# Side-chain changes in a minibinder for a Dysgonomonas mobilization protein

The target is a mobilization protein from Dysgonomonas.

Target sequence: MIEYRKKGGRPKKDFGQKKTYRINIKLITEEYYSLIAKVKNTKTTISDFVRDCLKKGYVKERITVEQLDYIRKLCGMANNLNQIARQANTQGYSNVAIEFQTMAERIDNVIKQLEQ

Starting binder sequence: MTERARRAVAELREAAEHPERFLATEILRRLANAVREVAESIVEGKATPEDIPEFFRLISENFAQ

Every structure and effect described here comes from a computed prediction of the interface, not from measurement.

## V35F

V35, on the binder's second helix, rests against target F100 and M103. With phenylalanine here, the design is a far better predicted binder and becomes the baseline. The ring keeps those partners and reaches target A104 and I107, while binder R29 gains contact with target I111. The larger side chain probably covers a hydrophobic patch that valine leaves partly open.

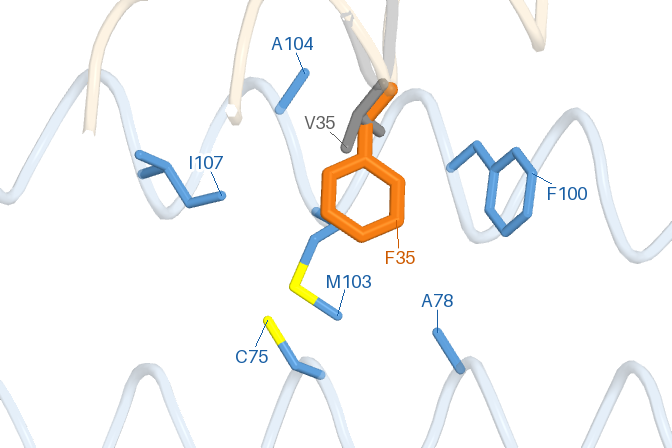
V35F, with the old side chain in gray, the new one in orange, and target residues including F100, M103 and I107 in blue. These views use one predicted model apiece and draw its polar contacts as dashes; the discussion ignores those that don't recur across predictions.

## A24W/P53D

Binder A24, in helix 2, touches target I63, while P53, in helix 3, has no lasting partner. The modelled interface improves, and both changes join the baseline. W24 lies against target K60, E61, I63 and L68 and makes a backbone hydrogen bond to E61. D53 forms a hydrogen bond to target N82 and a salt bridge with R86. The gain could come from the added packing, the polar pairing or both.

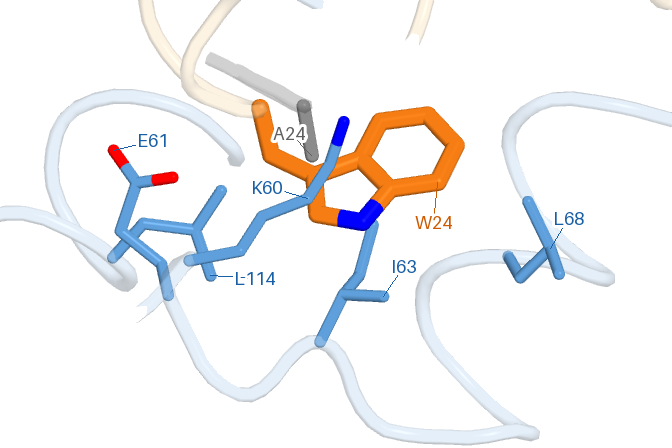
A24W beside target K60, E61, I63 and L68.

## F22Y

Binder loop residue F22 makes backbone hydrogen bonds to target Y58 and K60. Tyrosine leaves the ranking about the same and is not kept. Both bonds persist, as might be expected of contacts that do not use the side chain.

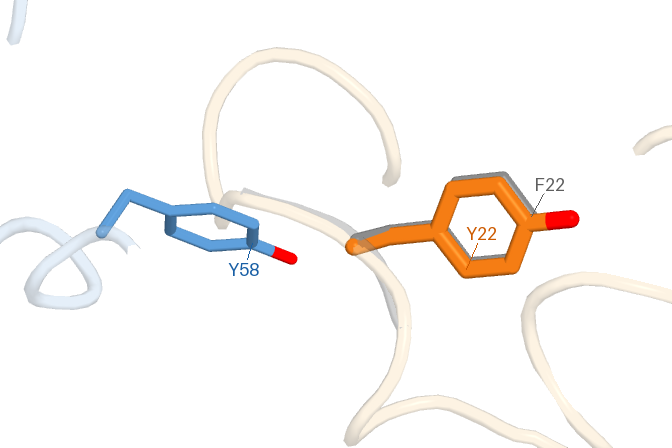
F22Y near target Y58.

## F35W

In the baseline, binder F35 meets target C75, A78, F100, M103 and I107. The tryptophan design is predicted to bind about as well, so F35 stays. W35 adds target L74, A104 and a hydrogen bond to the F100 backbone, but binder R29, V38 and F56 lose some packing. These gains and losses may cancel.

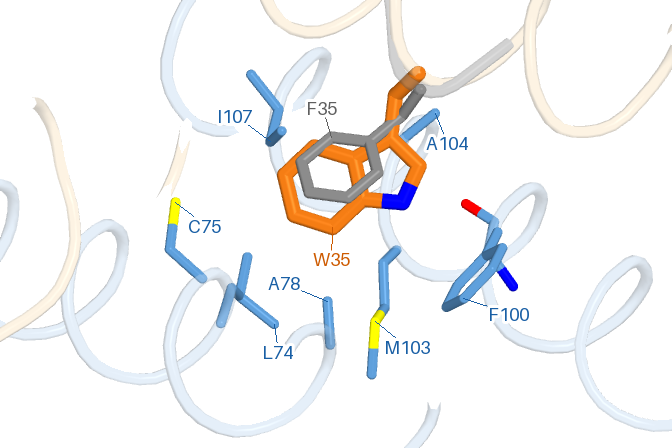
F35W among target L74, C75, F100, M103 and I107.

## L28K

Binder L28, in helix 2, sits against target I71, I107, V110 and I111. With lysine, the modelled interaction gets much weaker, and leucine is retained. The variant cannot be placed reliably on the target, so its contacts are unknown. A likely cause is the cost of burying a charge among hydrophobic side chains.

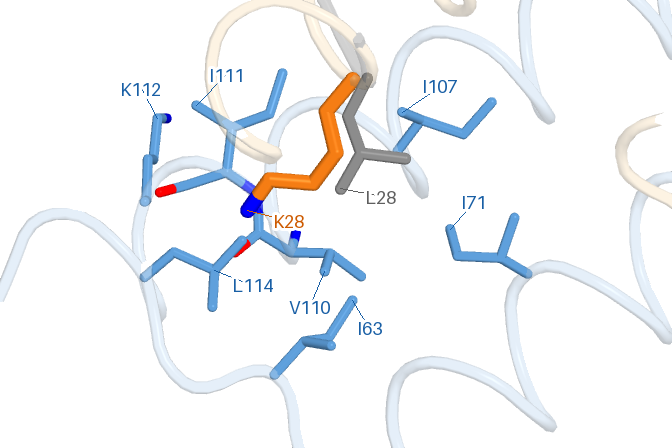
L28K, overlaid on the baseline pose, with target I71, I107, V110 and I111.

## A39R

Farther along helix 2, binder A39 touches target A97 and Q101. Arginine ranks about level with alanine, which remains in the baseline. R39 keeps both neighbors and adds target F100, suggesting that a long side chain fits here but contributes little.

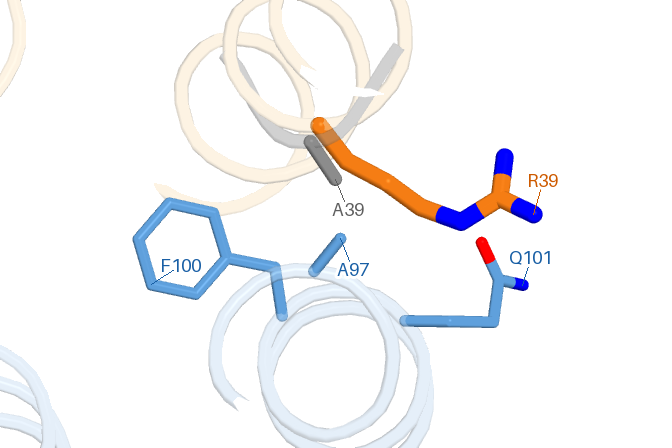
A39R beside target A97, F100 and Q101.

## T25V

Binder T25 hydrogen-bonds to target E61 through both backbone and side chain, and also contacts target I111, L114 and E115. Predicted binding hardly moves with valine, and the change is set aside. V25 lacks the hydroxyl but retains the backbone bond and packing against target E61 and L114. The side-chain bond therefore seems dispensable.

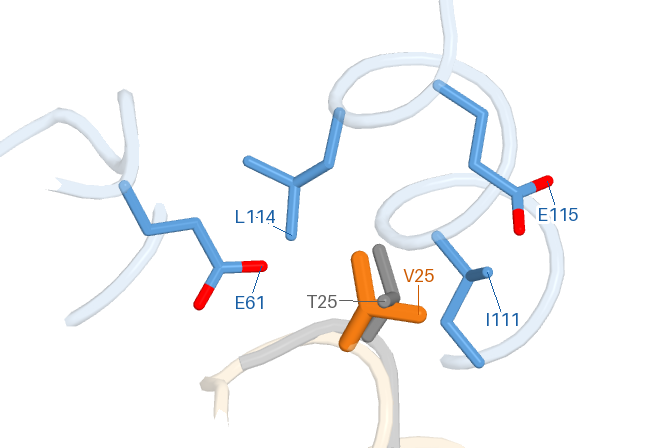
T25V with target E61, I111, L114 and E115.

## L31V

Binder L31 leans on target I107 from helix 2. Shortening it to valine gives a comparable predicted binder, and the baseline stands. V31 still reaches I107, which may be all this position needs to do.

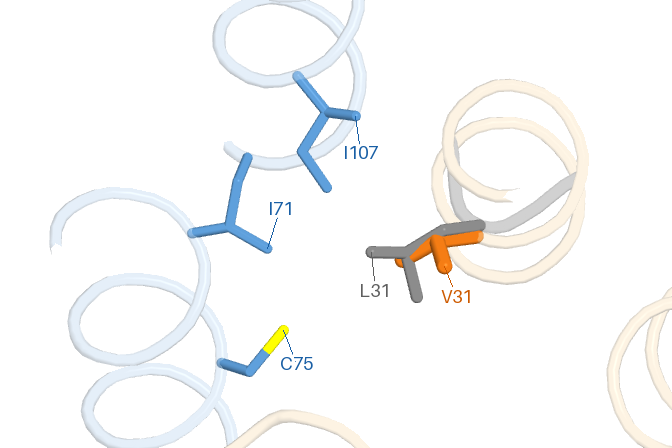
L31V near target I71, C75 and I107.

## F63Q

At the end of helix 3, binder F63 touches target C75. The glutamine design ranks about the same and is not carried forward. Q63 gives up that packing and makes a backbone hydrogen bond to target R72, so the ring appears not to be essential.

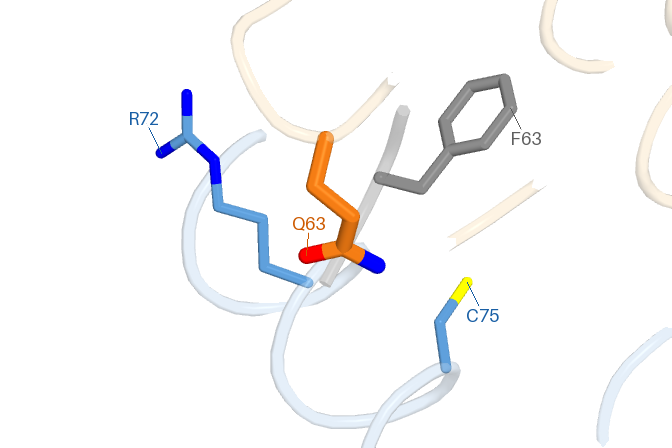
F63Q beside target R72 and C75.

## I27Y/E40Q

Binder I27 and E40, both in helix 2, only graze target K60 and Q101, respectively. The modelled interface is neither better nor worse for the pair of changes, and neither is kept. Y27 and Q40 find no stable partners, consistent with positions at the margin of the site.

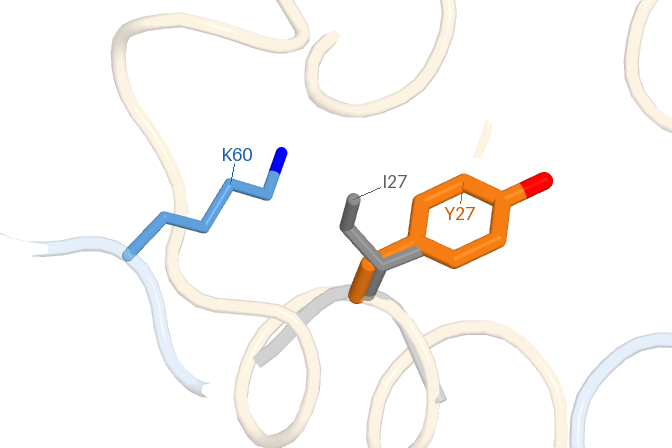
I27Y near target K60.

## D53E/F56N

On helix 3, binder D53 pairs with target N82 and R86, and binder F56 contacts target A78, N79, N82 and F100. This design ranks alongside the baseline without replacing it. E53 only brushes R86, while N56 lies against N79 and N82 and hydrogen-bonds to the latter. Both changes may be neutral, or one may offset the other.

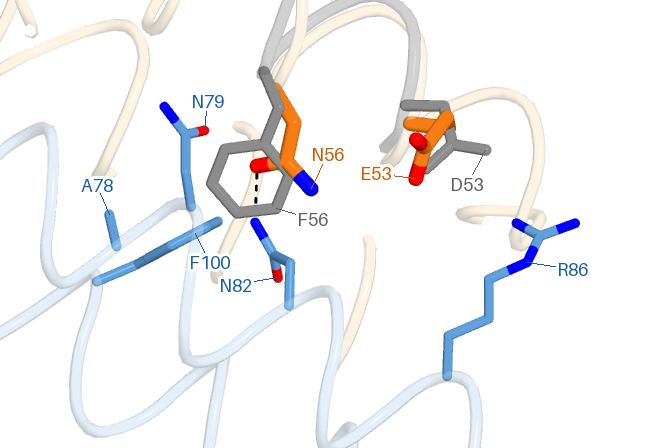
D53E/F56N with target N79, N82, R86 and F100.

## F35Y

Binder F35 occupies the patch formed by target C75, A78, F100, M103 and I107. Tyrosine is predicted to bind similarly, and phenylalanine stays. Y35 trades C75 and A78 for target A104 and keeps the rest. The patch seems to accept a range of large aromatic side chains.

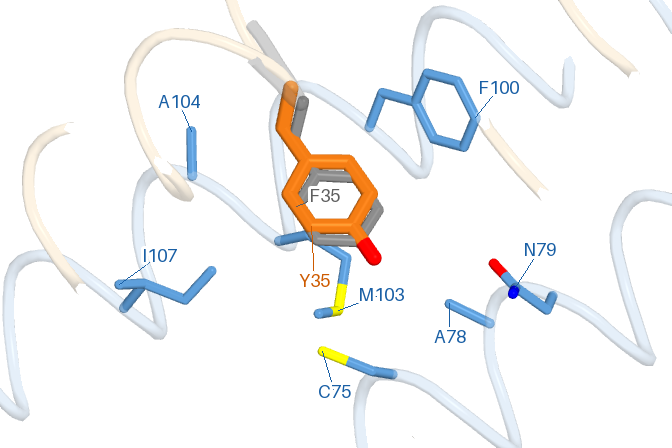
F35Y among target A78, F100, M103, A104 and I107.

## T25R/E40R

Binder T25 bonds to target E61 and touches I111, L114 and E115, whereas binder E40 just skims target Q101. With arginine at both positions, the modelled interaction is about as strong, and the baseline is unchanged. R25 keeps the backbone bond, forms a salt bridge with E61 and touches E115; R40 has no consistent contact. The new charge pair may only compensate for lost hydrophobic packing.

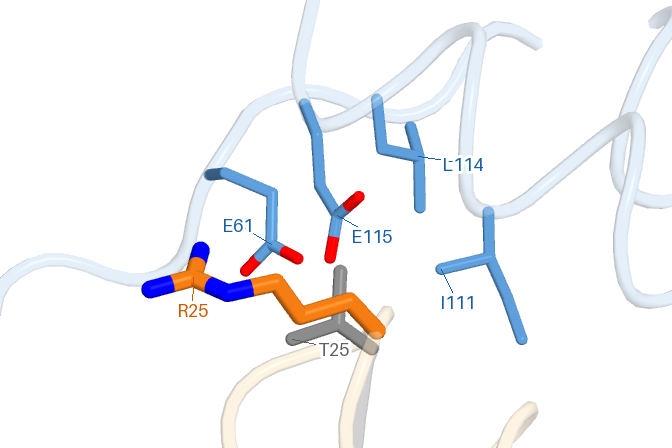
T25R from the paired change, with target E61, I111, L114 and E115.

## T25R

Here binder T25, the hydrogen-bonding partner of target E61, changes alone. The ranking again holds steady, and threonine is retained. R25 makes the same contacts as in the paired design, so E40R is unlikely to be masking a benefit. Threonine, valine and arginine all preserve the backbone bond to E61, which may explain their similar results.

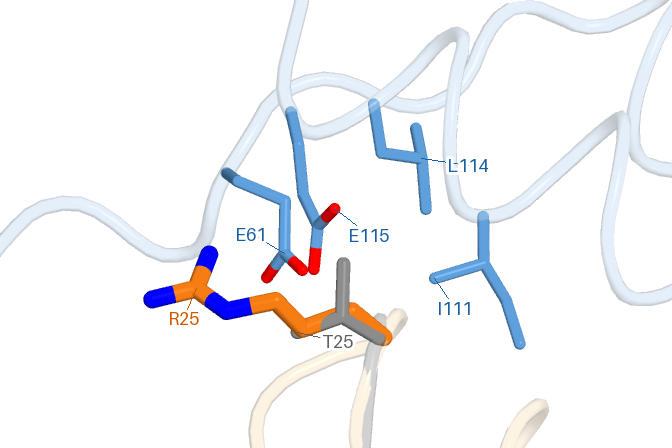
T25R alone, with target E61, I111, L114 and E115.

## W24Y

Binder W24 spreads over target K60, E61, I63 and L68. Tyrosine makes little difference to predicted binding and is not adopted. Y24 no longer reaches L68 but keeps the other partners and the backbone bond to E61. The smaller ring apparently covers enough of this surface.

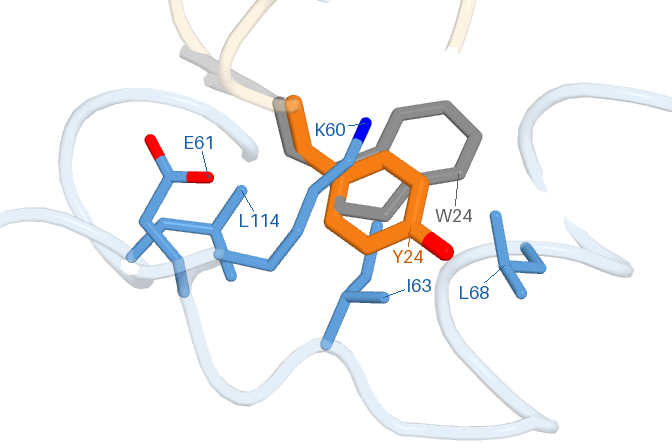
W24Y beside target K60, E61, I63 and L68.

## F56V

Binder F56 lies against target A78, N79, N82 and F100. The valine design is predicted to bind better and becomes the baseline. V56 touches only N79 and N82, and binder F35 regains target A104, while binder T25, L28 and A39 lose some packing. The contacts do not readily explain the gain. Possibly a compact side chain sits more easily beside the target's asparagines.

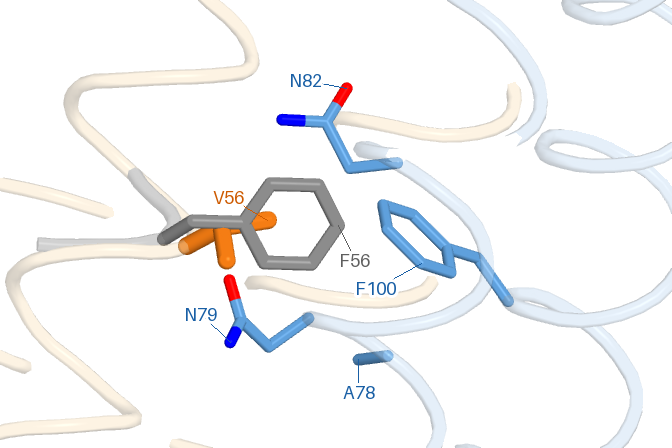
F56V with target A78, N79, N82 and F100.

## F63Y

Binder F63 still rests on target C75 in the new baseline. Adding a hydroxyl leaves the modelled interface about as good, so phenylalanine remains. Y63 holds the same contact, in keeping with a tolerant position at the helix end.

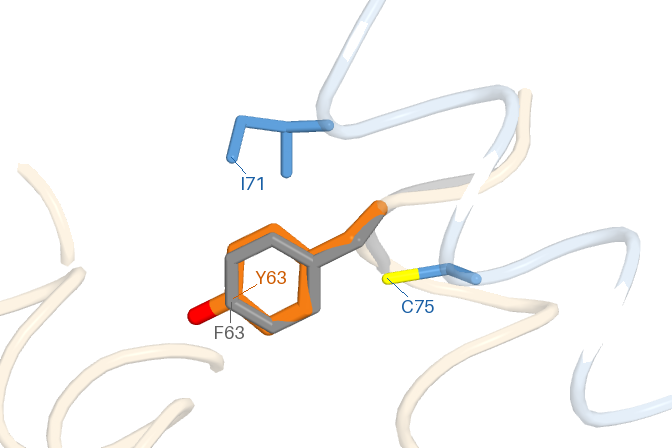
F63Y near target I71 and C75.

## A24W/V35F/P53D/F56V

The best design overall carries these changes and is a far better predicted binder than the start.

Final binder sequence: MTERARRAVAELREAAEHPERFLWTEILRRLANAFREVAESIVEGKATPEDIDEFVRLISENFAQ

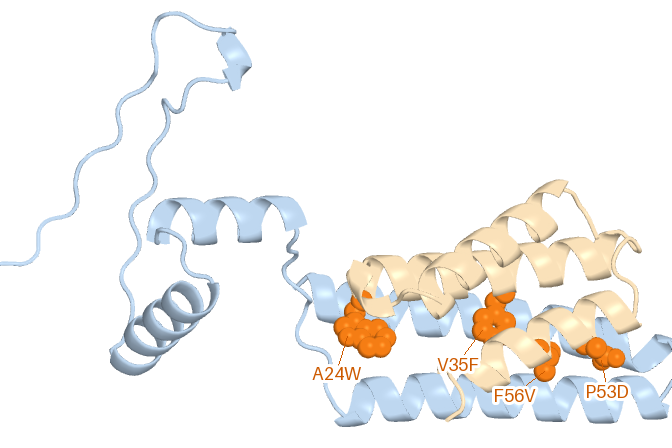
The final complex, with the target in pale blue, the binder in pale orange and the changed side chains as orange spheres.

## What this target wants from a binder

The predictions favor a hydrophobic face on binder helix 2, set against target I71, F100, M103, I107 and I111. The largest effects lie here. Binder position 35 does far better with an aromatic ring than with valine, whether phenylalanine, tyrosine or tryptophan. Position 28 is well served by leucine; lysine, and probably any buried charge, is the thing to avoid.

Flanking this core, the predictions favor an aromatic residue at binder position 24, against the target loop from K60 to I63, together with aspartate at 53, facing target N82 and R86. Their separate contributions are unresolved. At binder position 56, beside target N79 and N82, valine is preferred to bulky phenylalanine.

Binder positions 22, 25, 27, 31, 39, 40 and 63 tolerate the changes tried, and added bulk or charge at the sites where it is tested brings no clear predicted gain. The priority is to cover the target's hydrophobic patch and keep charge out of it.